Designing a minibinder against a DUF5615 domain-containing protein

The starting design is a 94-residue, mostly helical minibinder that lays a short strand alongside a strand of its target, a DUF5615 domain-containing protein from a Flavobacteriales bacterium.

Target sequence, possibly one domain of the protein: MRFVADECLDARIIKRLVVDGHDLVVVRTELTGRKDEDVLRITRDRDAMLITEDKDFGELVFRLKAVHAGVVLVRMHGLTGAEQAQRVSQAVKDHGAELLNAFTVITGKRLRIRRG

Starting design: ESLRDKLKREKEVNFPESGEEESPEDLAFQLVLMIMYALRDEFSEEEMKRMTRKDYFEYVVNNPEIWEYLDDFMDSPEEREEVKEYIKEQAKLQ

In silico complex, binder last:
Amino acid sequence: MRFVADECLDARIIKRLVVDGHDLVVVRTELTGRKDEDVLRITRDRDAMLITEDKDFGELVFRLKAVHAGVVLVRMHGLTGAEQAQRVSQAVKDHGAELLNAFTVITGKRLRIRRG
Amino acid sequence: ESLRDKLKREKEVNFPESGEEESPEDLAFQLVLMIMYALRDEFSEEEMKRMTRKDYFEYVVNNPEIWEYLDDFMDSPEEREEVKEYIKEQAKLQ
Repeated sequence: MRFVADECLDARIIKRLVVDGHDLVVVRTELTGRKDEDVLRITRDRDAMLITEDKDFGELVFRLKAVHAGVVLVRMHGLTGAEQAQRVSQAVKDHGAELLNAFTVITGKRLRIRRG
Repeated sequence: ESLRDKLKREKEVNFPESGEEESPEDLAFQLVLMIMYALRDEFSEEEMKRMTRKDYFEYVVNNPEIWEYLDDFMDSPEEREEVKEYIKEQAKLQ
């Protein structure tokens, strides 16, 4: 699958998705308040799934006539990075097609998939 | 397609070894975002660009079908009350 993440996504999640063979781009912008706009544009241009830990970033989902492939919101603060990476990897493996055109939330307790 | 039909497309899977429970506040925000995502085609791109977090909460509070649908995501009456009260409070903020 194709993913776009901001730089705040846990590095172990990023690495695991790359090792699993997914195409993942990390958007970095250190100097401007335009990070959200850049992530949205790149996500749209690549027809990619947005993956993020930031629920405020999730508001960009509403600007989303431009993002058709879906969003994964990761909210697993009680787990180690390694545990989080394993759950994301397994969720994508088990539910891959169901994540397309969906808003997905992965927490320490459960996976919720809202298909659009 | 009706609002209720758009909202039916939920799947939930519990992990066998559960982590921490979600706070009512975090759950409320997640549910509101999931709902607004499901309904994104009801808004123009220009409208969505201008909407704030408060607007999302207001939309959910002011739509009885959505408001009733929220009950499907909560495990207990206490959680339901806490989540819905948080959403009402956020809808009132400046």

Binder residues K11 to F15 run along target residues K109 to I113, joined by backbone hydrogen bonds. The binder's second helix rests L33, M34, M36 and Y37 on a patch that includes the target's F62, F103 and V105, while acidic binder side chains meet nearby arginines and lysines.

All structures and binding changes here come from a model's predictions, not from measurements. Each step is compared with the reference, the best design so far. Mutations always name binder residues.

1. What does E10F do in the loop before the binder's strand? Result: The variant is expected to bind about as well as the reference. E10 forms a salt bridge with target R114, whereas F10 lies against both R112 and R114. The added packing may offset the lost charge pair. The starting design remains the reference.

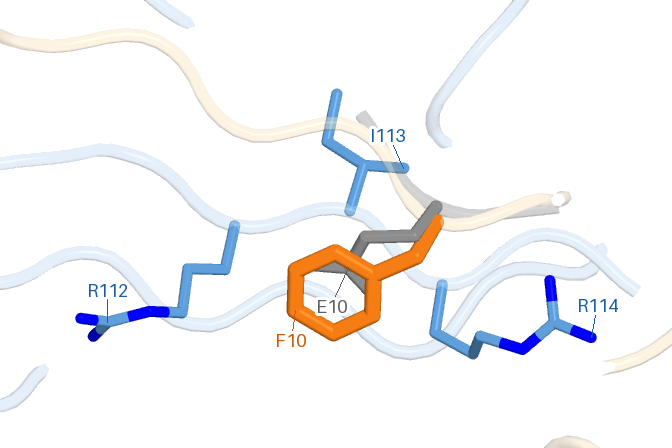
E10F near target R112, I113 and R114, with the old side chain gray, the new one orange and target residues blue. Throughout, dashed lines are the polar contacts of just the one model drawn; a bond that most other predictions lack is treated as absent in the text.

2. How does Q30D fare in the second helix? Result: By the model, binding is about as likely as before. Like the glutamine, D30 touches target V105, and it adds a salt bridge to R75. Elsewhere, binder E17 loses its backbone hydrogen bond to target R87. The mutation is not kept.

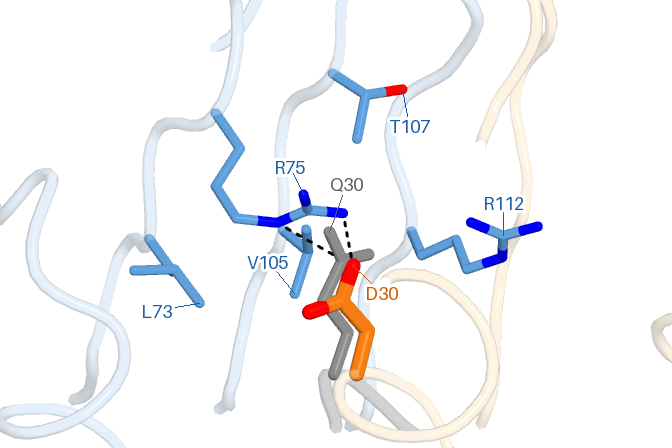
Q30D with target R75, V105 and T107.

3. What follows from L7I+N14D+E45D, in the first helix, strand and third helix? Result: Predicted binding is essentially unchanged. I7 keeps the backbone hydrogen bond to target R114, D14 turns a hydrogen bond with R110 into a salt bridge, and D45 pairs with K65. Binder Y69 loses its hold on target R114, perhaps cancelling those gains. The reference stands.

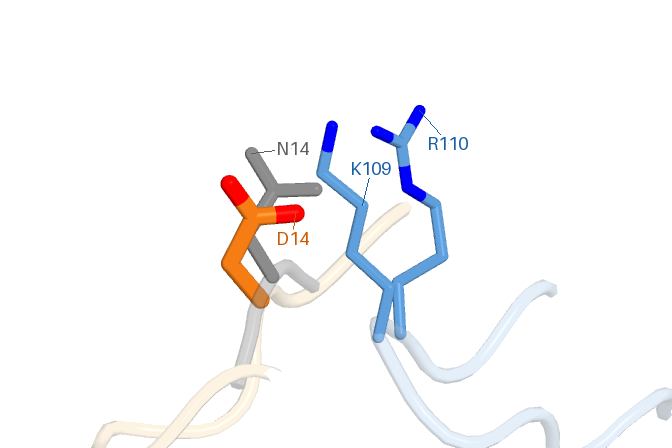
N14D beside target K109 and R110.

4. What about F15R+E22N+M48W, in the loop after the strand and in the third helix? Result: The variant is far less likely to bind, by the model, which finds no reliable placement for it. In the reference, F15 nestles among target R87, I106, K109 and R110, E22 pairs with R110 and R112, and M48 touches F62 and R63. Adding positive charge and removing an acid beside so many basic residues could be costly, but no single mutation can be blamed. All are dropped.

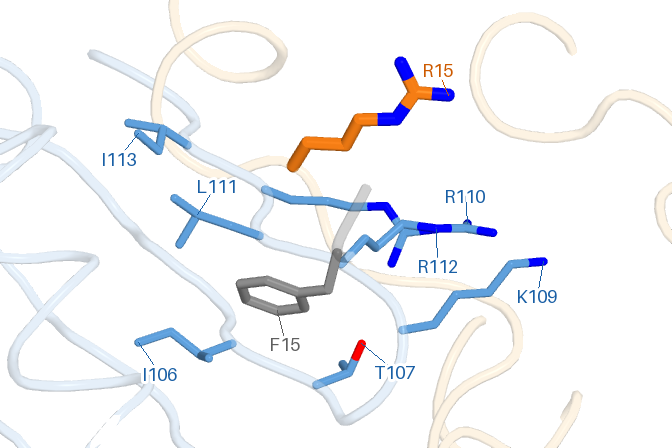
F15R overlaid on the earlier design's pose, near target I106, K109 and R110.

5. How does Y37L affect the second helix's fit? Result: No real change in affinity is predicted. Y37 rests on target A102 and F103, while L37 reaches V61, F62 and F103. This largely nonpolar patch seems to accept an aliphatic side chain as well as a ring. The tyrosine stays.

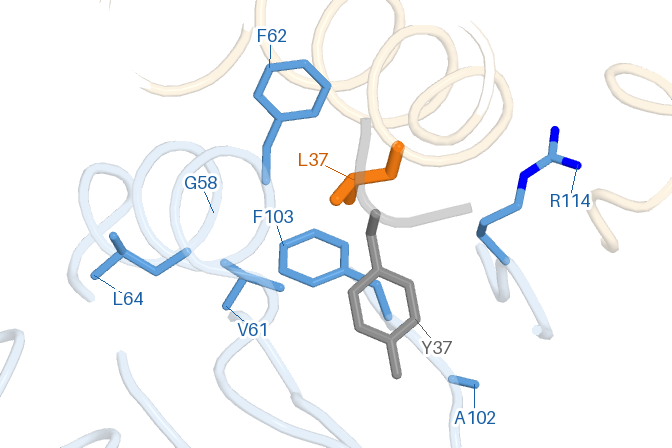
Y37L among target V61, F62, A102 and F103.

6. Does K8Y, in the first helix, make a difference? Result: The variant is expected to be neither a stronger nor a weaker binder. Lysine and tyrosine both only graze target R114, so this position probably contributes little. The reference is unchanged.

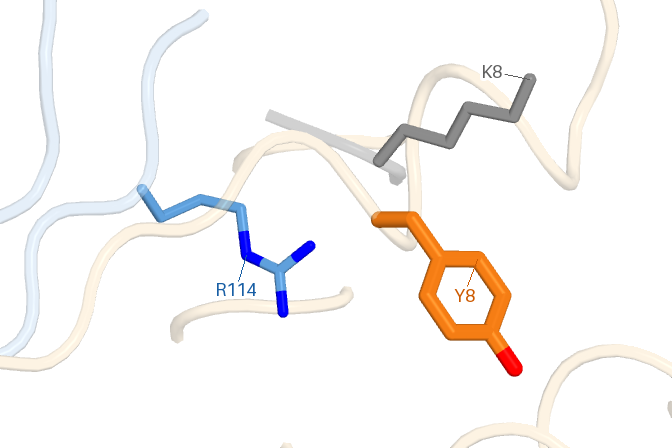
K8Y near target R114.

7. What happens with E10I, just before the strand? Result: This design is expected to be a much stronger binder. I10 gives up the salt bridge to target R114 but still lies against that residue. Binder R9 turns from target R115 to R114, and K6 replaces L7 in a backbone hydrogen bond to R114. Similar shifts accompany E10F, so the contacts alone do not explain the gain. A compact, beta-branched side chain may suit the strand's entrance better than a ring does. E10I joins the reference.

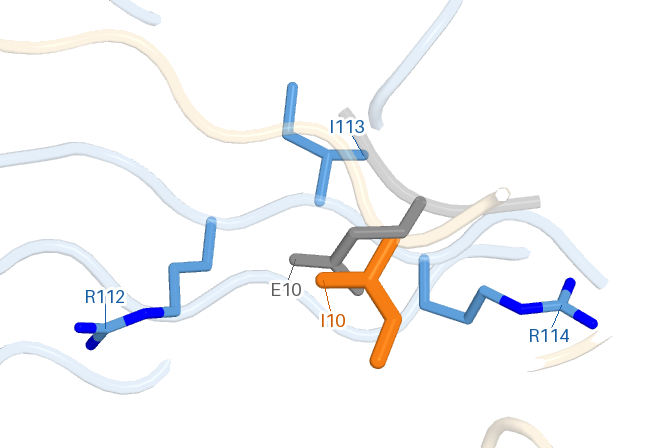
E10I alongside target R112, I113 and R114.

8. Where does L31E+R40Y+M48E, in the second and third helices, lead? Result: Binding becomes much less likely, by the model, and no dependable pose emerges. In the reference, L31 touches target R112, R40 touches F62 and G116, and M48 lies on F62, R63 and K65. Acids at positions 31 and 48 might be poor substitutes for that packing, even near basic residues, though the effects cannot be separated. The set is discarded.

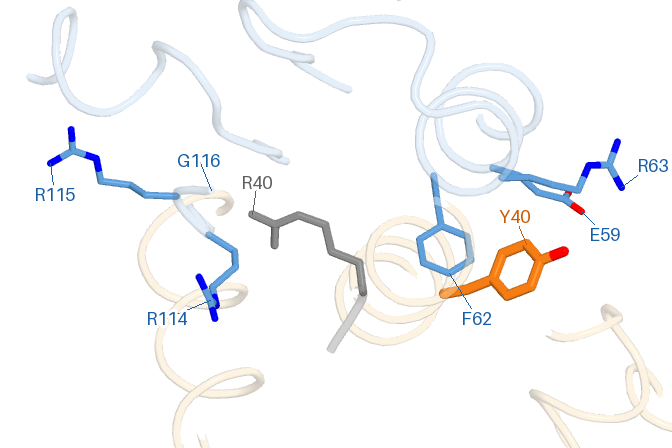
R40Y overlaid on the earlier design's pose, near target F62, R114 and G116.

9. What does N14W do within the strand? Result: A far weaker binder is predicted. N14 hydrogen-bonds to target R110, whereas W14 only leans on it, and binder L31 loses contact with target R112. Since aspartate is tolerated in step 3, this position appears to prefer a small polar partner for the arginine over a bulky ring. N14 is retained.

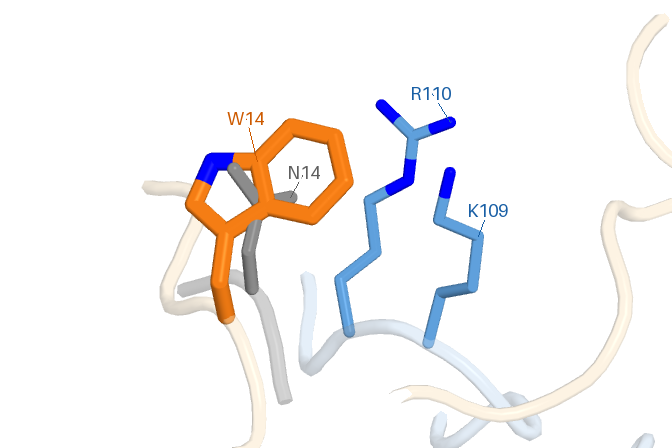
N14W next to target K109 and R110.

10. How does R9Y play out at the end of the first helix? Result: The variant is expected to be a weaker binder. R9 sits against target R114 despite their like charges, and Y9 keeps the contact without the repulsion. That would seem helpful, so the local contacts do not account for the decline. R9 stays.

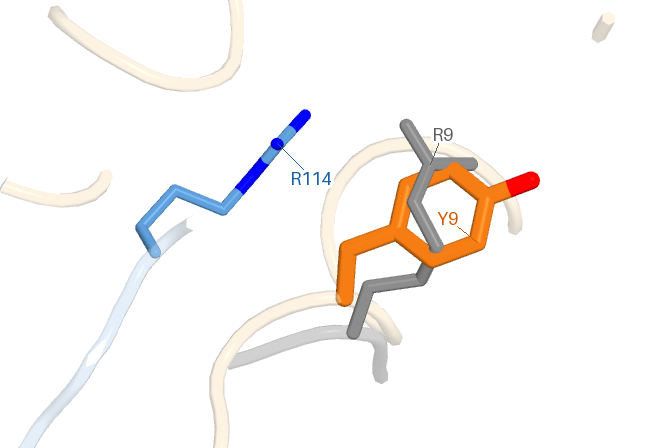
R9Y against target R114.

11. What comes of V13I, in the middle of the strand? Result: Modelled binding holds level. I13 preserves the backbone hydrogen bonding to target L111, and its extra carbon brings packing against H95 and L111. There is evidently room for it, but the mutation is not adopted at this step.

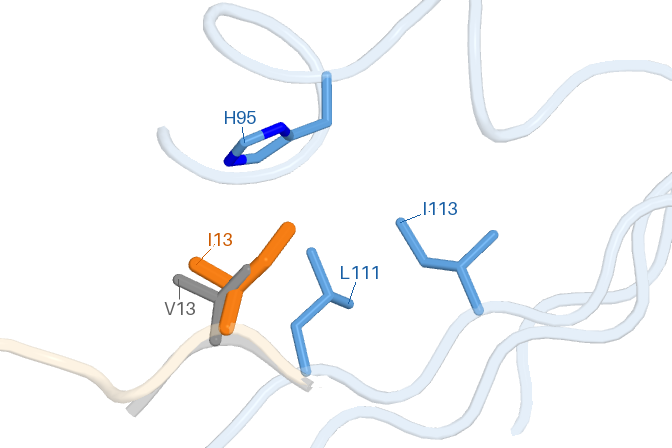
V13I with target H95, L111 and I113.

12. What is the effect of M48R in the third helix? Result: The design is more likely to bind, by the model. R48 retains methionine's contacts with target F62, R63 and K65 and adds a hydrogen bond to the backbone of F62. Arginine's long stem can pack while its tip donates to a carbonyl, which may outweigh the nearby positive charge. M48R is carried forward with E10I.

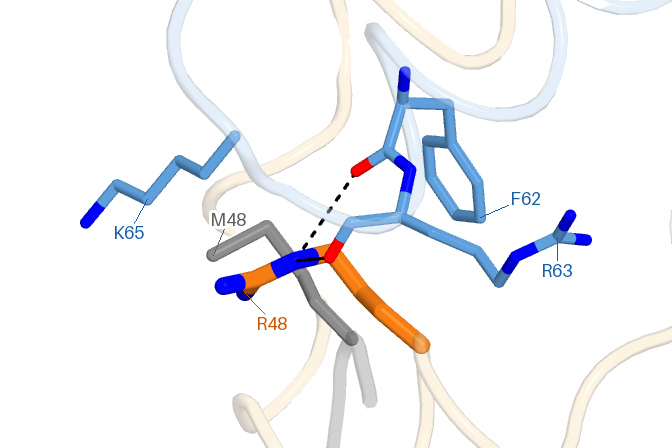
M48R beside target F62, R63 and K65.

13. How does R9Y+V13F+F73Y fare, spanning the first helix, strand and fifth helix? Result: Expected binding is weaker. Y9 again lies on target R114, F13 extends beyond H95 to L111 and I113, and Y73 hydrogen-bonds to R112, as the backbone of F73 does in the reference. Binder K11 loses its salt bridge to target E98. R9Y is unfavorable alone in step 10 and may contribute here, leaving the other mutations hard to judge. None is kept.

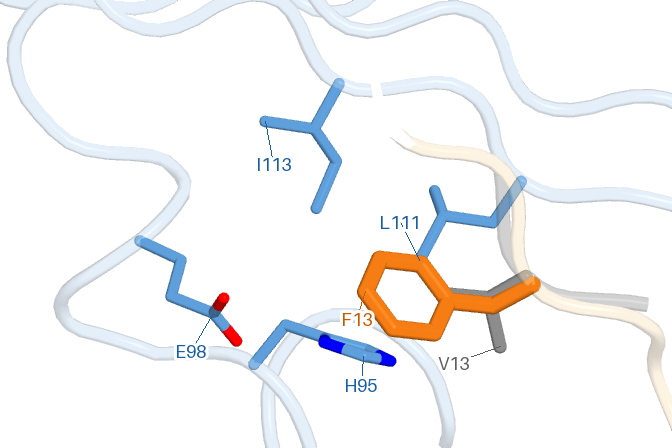
V13F among target H95, E98, L111 and I113.

14. What does F29W change in the second helix? Result: The model rates binding about equally likely. F29 spans target K55 and E59, while W29 touches only K55. The larger ring seems tolerated but adds no contact, and F29 remains.

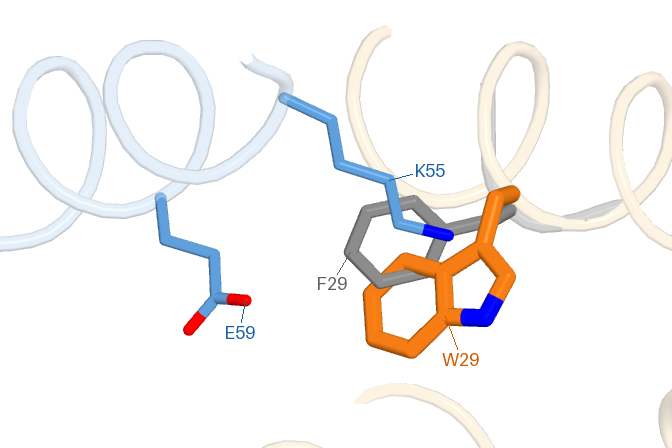
F29W near target K55 and E59.

15. What happens when E22M+F29Y+D41E alters the second helix and the loop before it? Result: This variant is less likely to bind, by the model. M22 lies on target R75 and L111, where E22 touches T107. Y29 hydrogen-bonds to E59 but leaves K55, and E41 keeps the salt bridge to K65. The pose shifts, with binder R9 and K11 now pairing with the backbone of target F103. That altered strand pairing may be the cost, though its cause is not isolated. The reference is retained.

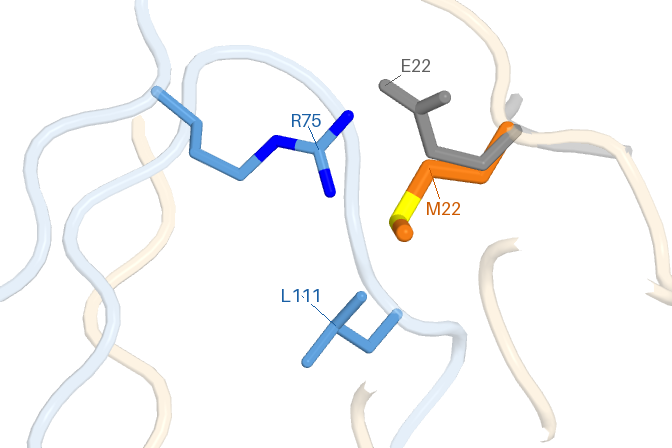
E22M near target R75 and L111, with the old binder overlaid on the new pose.

16. What about E12R+F15Y+L27Q, in the strand, the following loop and the second helix? Result: Predicted affinity stays about the same. R12 forfeits the salt bridges to target R110 and R112. Y15 trades contact with I106 for L111 and keeps the backbone hydrogen bonding to K109, while position 27 remains peripheral. Binder E21 picks up a salt bridge to target R110, possibly compensating for E12. These mutations are left behind.

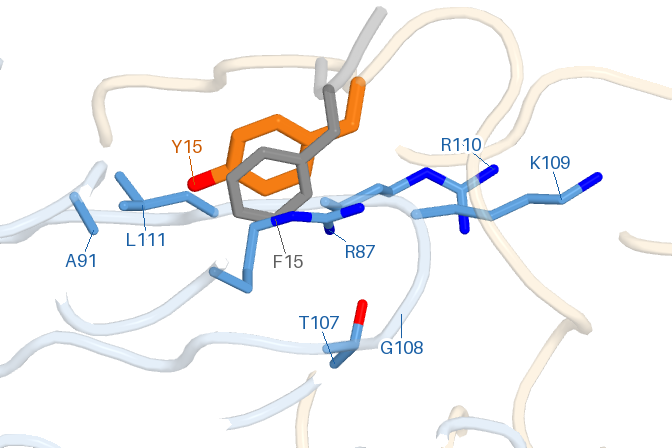
F15Y amid target R87, K109, R110 and L111.

17. How does L33M+Y37K+Y56M fare in the second and fourth helices? Result: A weaker binder is expected. M33 matches leucine's contacts with target G58 and E59. K37 hydrogen-bonds to the backbone of G116 but loses V67, and M56 keeps F62 but loses E59. Thinner packing and a charge in a nonpolar patch are plausible causes, neither tested alone. The reference stands.

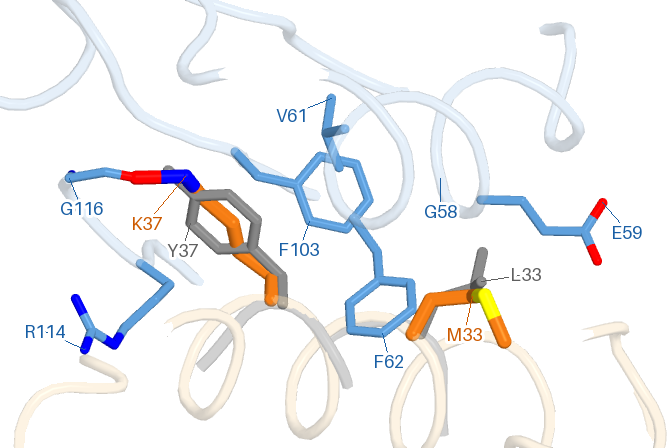
Y37K and L33M with target G58, E59, V61, F103 and G116.

18. What does V13I+N14D+Y37F do across the strand and second helix? Result: The design is expected to be a stronger binder. I13 adds packing on target L111, and D14 makes a salt bridge with R110 in place of a hydrogen bond. F37 keeps tyrosine's contacts with V61, V67, F103 and R114 and also reaches G116. Earlier, V13I makes no difference alone, nor does N14D in a combination, but Y37F is never isolated, so the credit belongs to the set. All are kept.

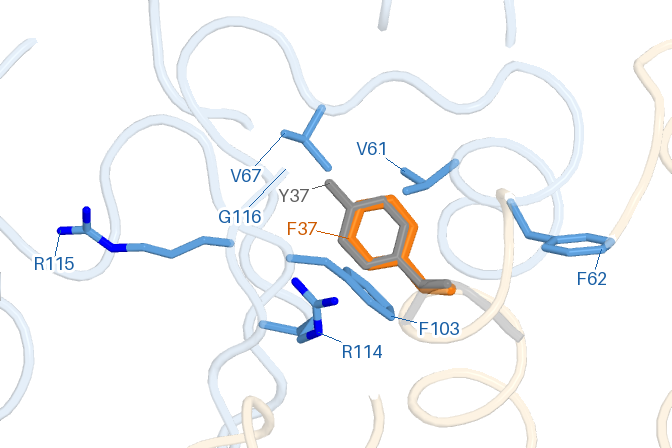
Y37F among target V61, V67, F103, R114 and G116.

The best design overall carries E10I+V13I+N14D+Y37F+M48R. It is expected to be a much stronger binder than the starting design, and the model is confident in its interface.

Final design: ESLRDKLKRIKEIDFPESGEEESPEDLAFQLVLMIMFALRDEFSEEERKRMTRKDYFEYVVNNPEIWEYLDDFMDSPEEREEVKEYIKEQAKLQ

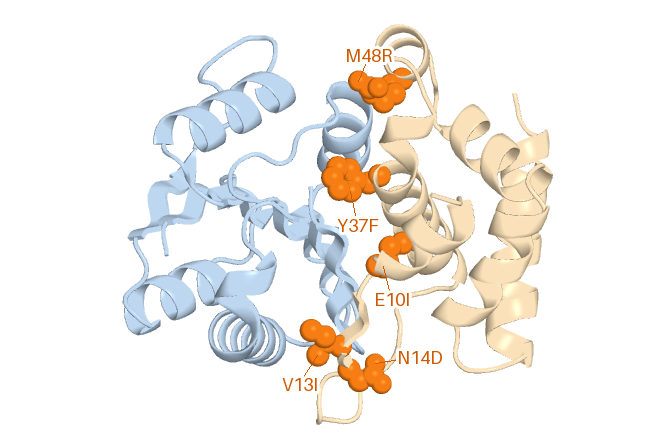
The whole final complex, with the target pale blue, the binder pale orange and side chains that differ from the start as orange spheres.

What does this target want from a binder? The predictions favor a strand whose backbone at positions 11, 13 and 15 pairs with target I113, L111 and K109. Isoleucine at binder position 10, against target R114, gives the clearest single gain. The favored strand continues with valine or isoleucine at 13, a small polar or acidic residue at 14 facing target R110, and an aromatic ring at 15 near target R87 and I106.

On the helical side, the predictions favor hydrophobic side chains at binder positions 29, 33, 34, 36 and 37, covering the target surface around G58, F62, F103 and V105. Arginine at 48 is preferred for packing on target F62 and bonding to its backbone. Binder D26, D41 and R53 supply complementary charges for target K55, K65 and E59 respectively, although extra salt bridges do not reliably improve predicted binding.

The predictions argue against tryptophan at 14 and tyrosine at 9. With less certainty, since the evidence comes from combined mutations, they also discourage arginine at 15, lysine at 37, glutamate at 31, tryptophan or glutamate at 48, and changes that displace the strand pairing.